A phenylalanine, set in a strand between a glutamate and a tyrosine, marked the middle of this site on 3-dehydroquinate dehydratase from Acaryochloris marina. The binder was a nanobody, numbered here sequentially along its chain. All structures and outcomes came from a prediction model rather than measurement, so real binding may differ.

Target sequence: MSRPSILVLHGPNLNLLGQREPGIYGSVTLEKINQQLLSLAESLKCNIEFYQSNHEGNLVDSIQEALGCHNGILINAAAYTHTSVAIRDALAAVAIPAVEVHLSNIYRREDFRHHSFIAPIVIGQISGFGAQSYSLGLQALIHHLQTQT

Starting nanobody: EVQLVESGGGLVQPGGSLRLSCAASGFTISSYIMAWFRQAPGKEREGVSGILSSVDITYYADSVKGRFTISSDNAKNTVYLQMNSLRPEDTAVYYCARTDPNVIGSFRPKYYDYWGKGTLVTVSS

Predicted starting complex, target first:
Amino acid sequence: MSRPSILVLHGPNLNLLGQREPGIYGSVTLEKINQQLLSLAESLKCNIEFYQSNHEGNLVDSIQEALGCHNGILINAAAYTHTSVAIRDALAAVAIPAVEVHLSNIYRREDFRHHSFIAPIVIGQISGFGAQSYSLGLQALIHHLQTQT
Amino acid sequence: EVQLVESGGGLVQPGGSLRLSCAASGFTISSYIMAWFRQAPGKEREGVSGILSSVDITYYADSVKGRFTISSDNAKNTVYLQMNSLRPEDTAVYYCARTDPNVIGSFRPKYYDYWGKGTLVTVSS
Repeated sequence: MSRPSILVLHGPNLNLLGQREPGIYGSVTLEKINQQLLSLAESLKCNIEFYQSNHEGNLVDSIQEALGCHNGILINAAAYTHTSVAIRDALAAVAIPAVEVHLSNIYRREDFRHHSFIAPIVIGQISGFGAQSYSLGLQALIHHLQTQT
Repeated sequence: EVQLVESGGGLVQPGGSLRLSCAASGFTISSYIMAWFRQAPGKEREGVSGILSSVDITYYADSVKGRFTISSDNAKNTVYLQMNSLRPEDTAVYYCARTDPNVIGSFRPKYYDYWGKGTLVTVSS
């Protein structure tokens, strides 16, 4: 496979990370996460693209548009993880290998966060390591793509 | 009114260099992703490079990595593309474009809401 192309999807409210109350929510921002992933992508010899939206339909459209363009999807669907059949069905339909990530350990949170609509159709999940969940997820996804060649 | 004005195009021999400029008005370039695209005759518009200067993120198409460098001067509200080791395949009209910072690394033209008129770069012996 030539340089794999990865789409990173950030769901609702992730654009607000680290922008207020840094003593409570930490100082990491979405831009910093994306910057770290861009650097990691260079060392992993992959191309990477990022998209954030608060809108379920925009995330669905982005997933559909990945068909024929991207080899893997790294997704933090945020709240839509727990509610969205639409995102689940889009991921299933394109059948692009996907890894689900979360900043927090969702099983330590409210009961309604313990179910993921996305989990049954992704190749794996990484949660609870903050920004490192994304870095670990990218590595796992690239490893998966390399073992398919 | 948002405007993007490219300059610096011209005729250059293979192996040569050019520096393109994109002067922006009507917005602050550090608040957006600024990108360069190019379109050769008979081909689709393709991404070249992008920058989000507020956090020093830059990215490049594979075909130009190591030869082209994107940069900005936020005080002049201007984005630059330094093109070195030019090849005939780099011949194209080069466009400056803007998109929202929620899209990073993408060269899909549909995400870019404002475009310049372009500047022609010809690489020929």

The nanobody's CDR3 loop initially lay along that strand, with Asn102 and Ile104 making backbone hydrogen bonds to the target's Gln52 and Phe50. Its Arg108 and Lys110 reached nearby target glutamates, while CDR2 rested against a helix. Each step was compared with the working design, the best one up to that point.

The first step combined N102W and R108H in CDR3, and was predicted to diminish binding greatly. The model could not place the variant reliably. Asn102 had hydrogen-bonded to the target's Gln52, and Arg108 had formed salt bridges with its Glu49 and Glu65. Histidine is shorter than arginine and mostly uncharged, and tryptophan is bulky, so either could have been responsible.

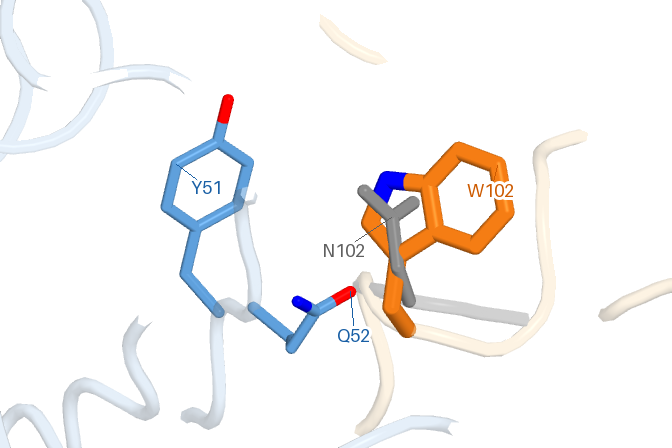
N102W laid onto the earlier pose near target Tyr51 and Gln52, with the old side chain gray, the new one orange and target residues blue. Here and below, any dashes link polar atoms that lie close in one sampled model; the text follows the consensus of the predictions, so the two can differ.

With N102E and I104M, the modelled interaction became far weaker. No dependable arrangement emerged. The original residues had both paired with the target strand, and Ile104 had also leaned on the target's Asn34 and Phe50. The added charge and the more flexible side chain could not be judged separately.

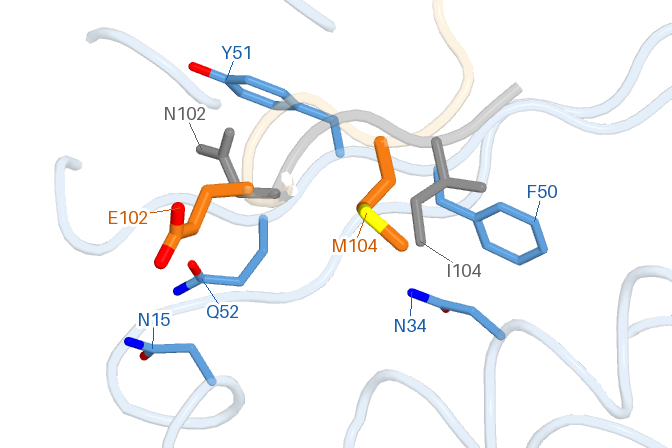
N102E and I104M laid onto the earlier pose, with target Asn34, Phe50, Tyr51 and Gln52.

Next came P101K and G105A, which were predicted to boost binding. Pro101 had made no lasting contact, whereas Lys101 formed a salt bridge with the target's Glu31. Ala105 brushed the target's Leu38 and Phe50 as well as Ile48 and Glu49, which glycine had grazed. Either the charge or the added methyl group may have helped, and both entered the working design.

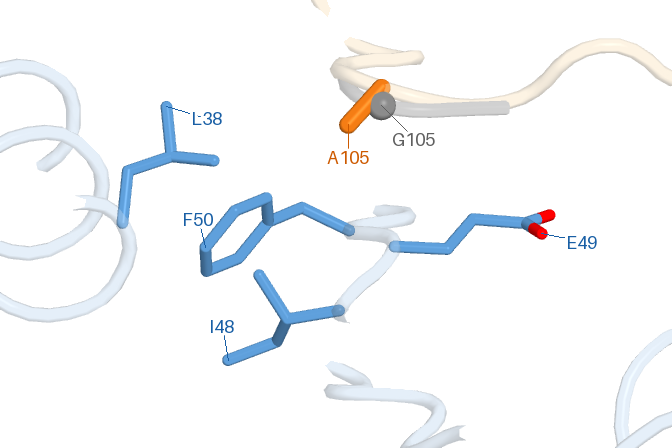
G105A among target Leu38, Ile48, Glu49 and Phe50.

Pairing R108L with Y111I made the modelled interaction much weaker. The variant had no convincing position on the target. Leucine could not reproduce Arg108's salt bridges or its hydrogen bond to the target's His70, and isoleucine replaced a ring that had rested on the target's Tyr51. Losing charge beside the glutamates was a plausible cause, though untested alone.

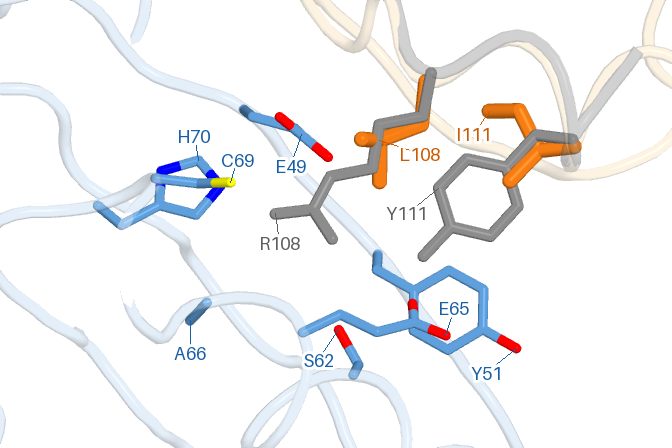
R108L and Y111I laid onto the earlier pose, near target Glu49, Tyr51, Glu65 and His70.

The following step, I33V in CDR1 with Y111K, strengthened the modelled interaction. Neither residue at binder position 33 touched the target consistently. Position 111 traded contact with the target's Tyr51 for a salt bridge to its Glu65, adding positive charge at an acidic patch. Both substitutions were kept, although Lys101's bridge to Glu31 disappeared.

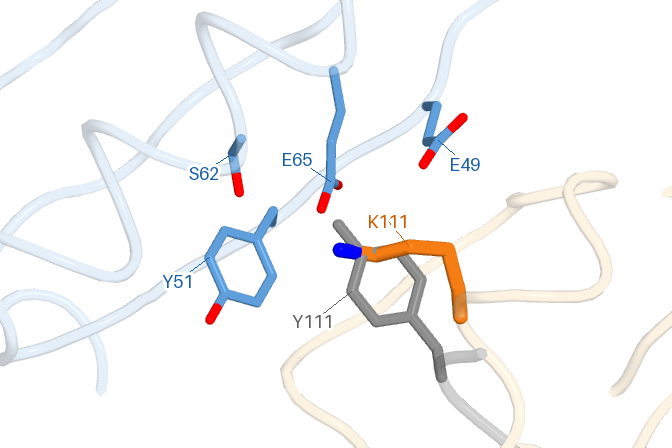
Y111K beside target Glu49, Tyr51, Ser62 and Glu65.

V55I in CDR2 and R108N were together predicted to diminish binding. Ile55 preserved valine's contacts with the target's Glu31 and Gln35. Neutral Asn108, however, offered a hydrogen bond to Glu65 where arginine had made salt bridges to both Glu49 and Glu65. That made position 108 the likelier cause, and the return of Lys101's bridge did not compensate.

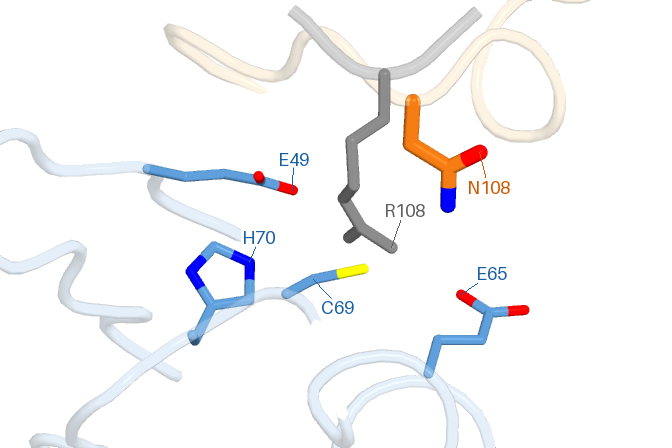
R108N with target Glu49, Glu65, Cys69 and His70.

Predicted binding fell sharply with I104Y and S106A. Tyr104 kept the backbone bond and side-chain contact with the target's Phe50 and also reached its Leu38. Ala106 still lay against the target's Glu49 but lacked serine's hydrogen bond to it. That loss, or the tyrosine hydroxyl near nonpolar residues, might have explained the drop.

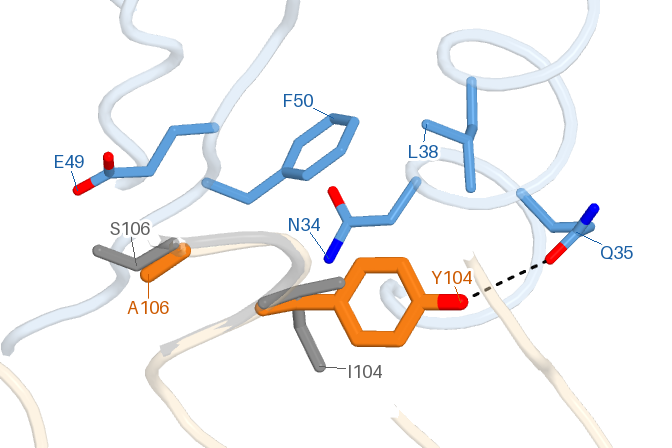
I104Y and S106A near target Leu38, Glu49 and Phe50.

The same positions then received I104R and S106G, and the modelled interaction was far weaker than the working design's. The model found no trustworthy fit. Arginine put a charge where isoleucine had met the target's Phe50, while glycine removed the hydroxyl that had bonded to Glu49 and probably loosened the loop.

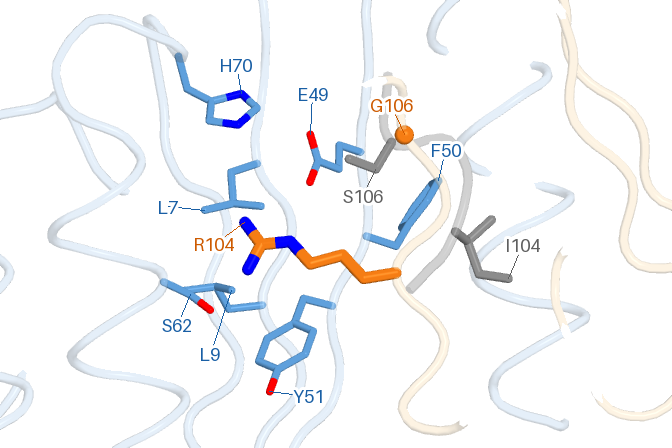
I104R and S106G laid onto the earlier pose, near target Glu49, Phe50 and Tyr51.

On its own, I104F was predicted to boost binding. Phe104 retained isoleucine's backbone bond and contact with the target's Phe50 and extended to its Leu38, so the larger ring apparently covered this nonpolar patch better. It joined the working design. Since tyrosine had reached the same residues, its earlier setback more likely reflected its hydroxyl or the accompanying S106A than ring size.

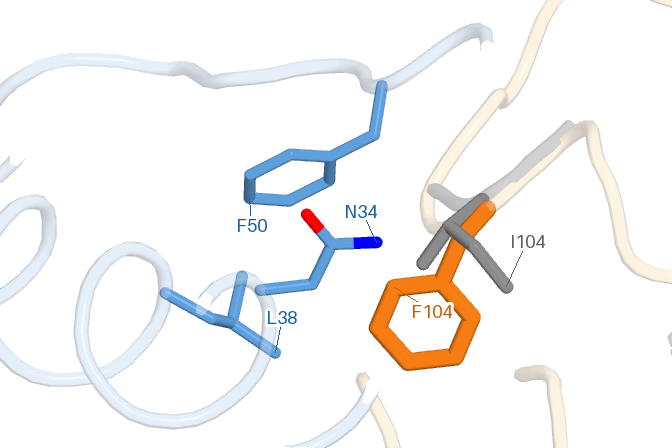
I104F against target Asn34, Leu38 and Phe50.

V103I left predicted binding essentially unchanged. Both side chains rested on the target's Tyr51, and the extra carbon brought no evident benefit. Elsewhere, the binder's Lys110 lost its bridge to Glu65. Valine stayed.

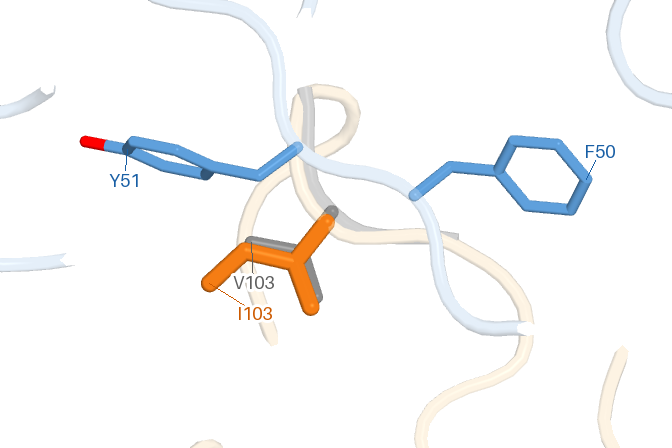
V103I beside target Phe50 and Tyr51.

The modelled interaction got weaker with K111Y, which restored the original residue. Tyrosine only skimmed the target's Glu49, Ser62 and Glu65, and the lysine's salt bridge was gone. This single substitution supported the idea that Lys111 had contributed to the earlier gain alongside I33V.

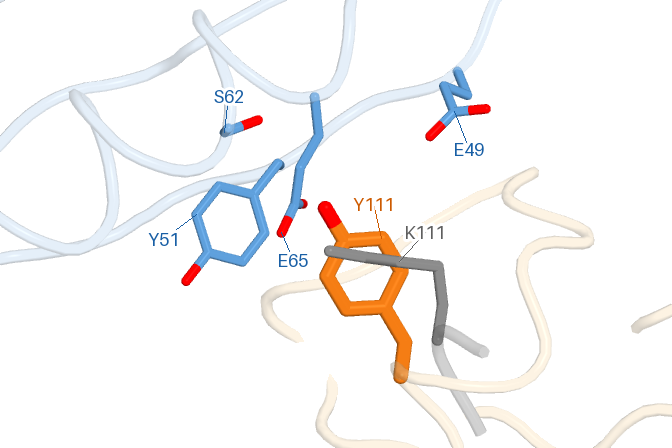
K111Y near target Glu49, Tyr51, Ser62 and Glu65.

In CDR2, Y59D was predicted to diminish binding greatly. Tyr59 had only grazed the target's Leu38, whereas Asp59 sat against it. A carboxylate beside a hydrophobic side chain is costly if it loses access to water, although the contacts alone did not account for so large an effect.

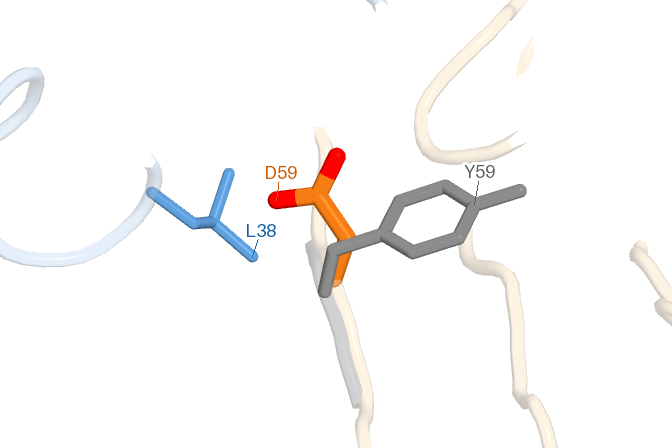
Y59D next to target Leu38.

Combining Y59F with F104T weakened the modelled interaction. Phe59 made no persistent contact. Thr104 kept the backbone bond and still touched the target's Phe50, but no longer reached Leu38. Reduced nonpolar coverage fitted the result, though Y59F may have shared responsibility.

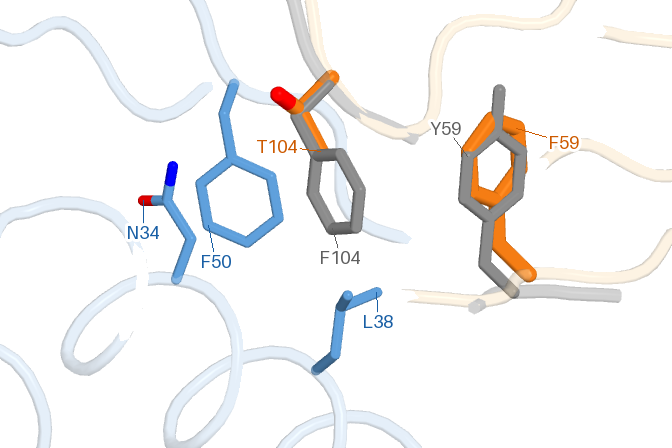
F104T and Y59F with target Asn34, Leu38 and Phe50.

N102R with S106D produced a much weaker modelled interaction. The variant could not be positioned with confidence. Asn102 had lain against the target's Tyr51 and Gln52, and Ser106 had hydrogen-bonded to its Glu49. Aspartate would be expected to repel that glutamate, but arginine's effect could not be separated out.

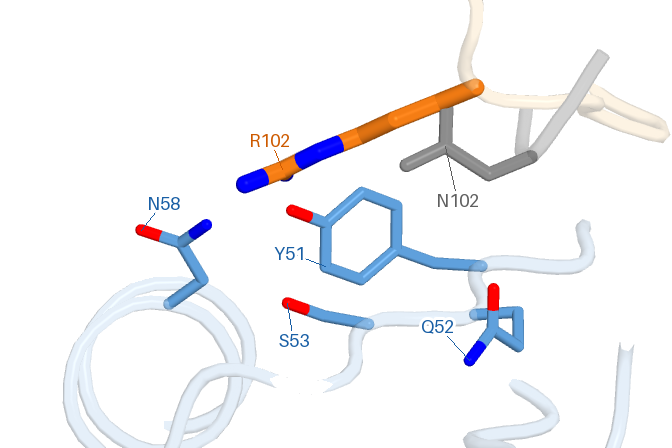
N102R laid onto the earlier pose, near target Tyr51, Gln52, Ser53 and Asn58.

I57L in CDR2 and N102K made little difference to predicted binding. Leu57 touched the target's Glu31 in addition to Gln35. Lys102 gave up asparagine's side-chain hydrogen bond but kept the backbone pairing with Gln52 and contact with Tyr51, suggesting that asparagine was not essential there. Neither substitution was adopted.

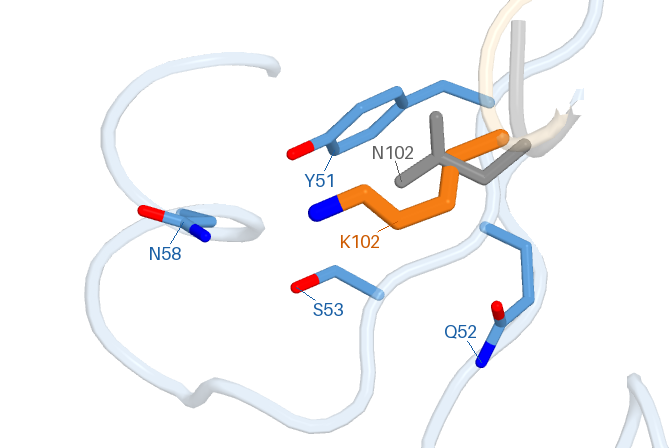
N102K beside target Tyr51, Gln52, Ser53 and Asn58.

The best design overall was therefore the one reached with I104F, which also carried I33V, P101K, G105A and Y111K. It was predicted to bind far more strongly than the starting nanobody, with a confidently modelled interface.

Final nanobody: EVQLVESGGGLVQPGGSLRLSCAASGFTISSYVMAWFRQAPGKEREGVSGILSSVDITYYADSVKGRFTISSDNAKNTVYLQMNSLRPEDTAVYYCARTDKNVFASFRPKKYDYWGKGTLVTVSS

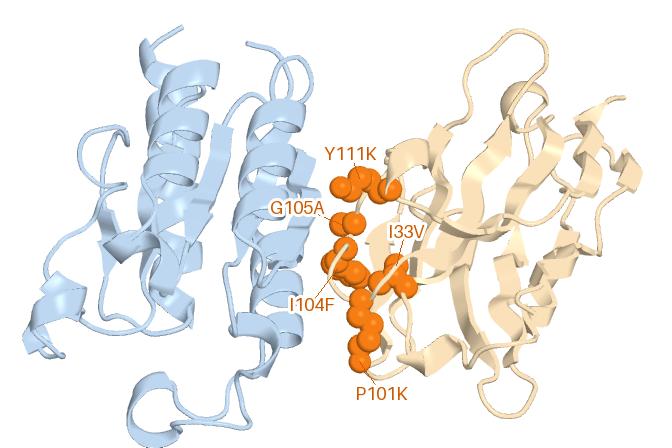
The final complex, with the target pale blue, the binder pale orange and side chains that differ from the start as orange spheres.

For this target, the predictions favored a CDR3 whose backbone paired with Phe50 and Gln52 through binder positions 104 and 102. They favored phenylalanine at 104 to cover the target's Leu38 and Phe50, with alanine beside it and valine or isoleucine at 103 against Tyr51. The target's Glu49 and Glu65 were best met by the binder's Ser106 hydroxyl and the positive charges of Arg108, Lys110 and Lys111. At the edges, the binder's Val55 and Ile57 rested on the target helix, and its framework Asp62 and Lys65 paired with the target's Arg3 and Glu42.

The clearest things to avoid were aspartate at binder position 59 and tyrosine in place of Lys111. Replacing Arg108 or Ser106, or putting polar or charged side chains at 104, also consistently accompanied weaker predicted binding, though always alongside another substitution.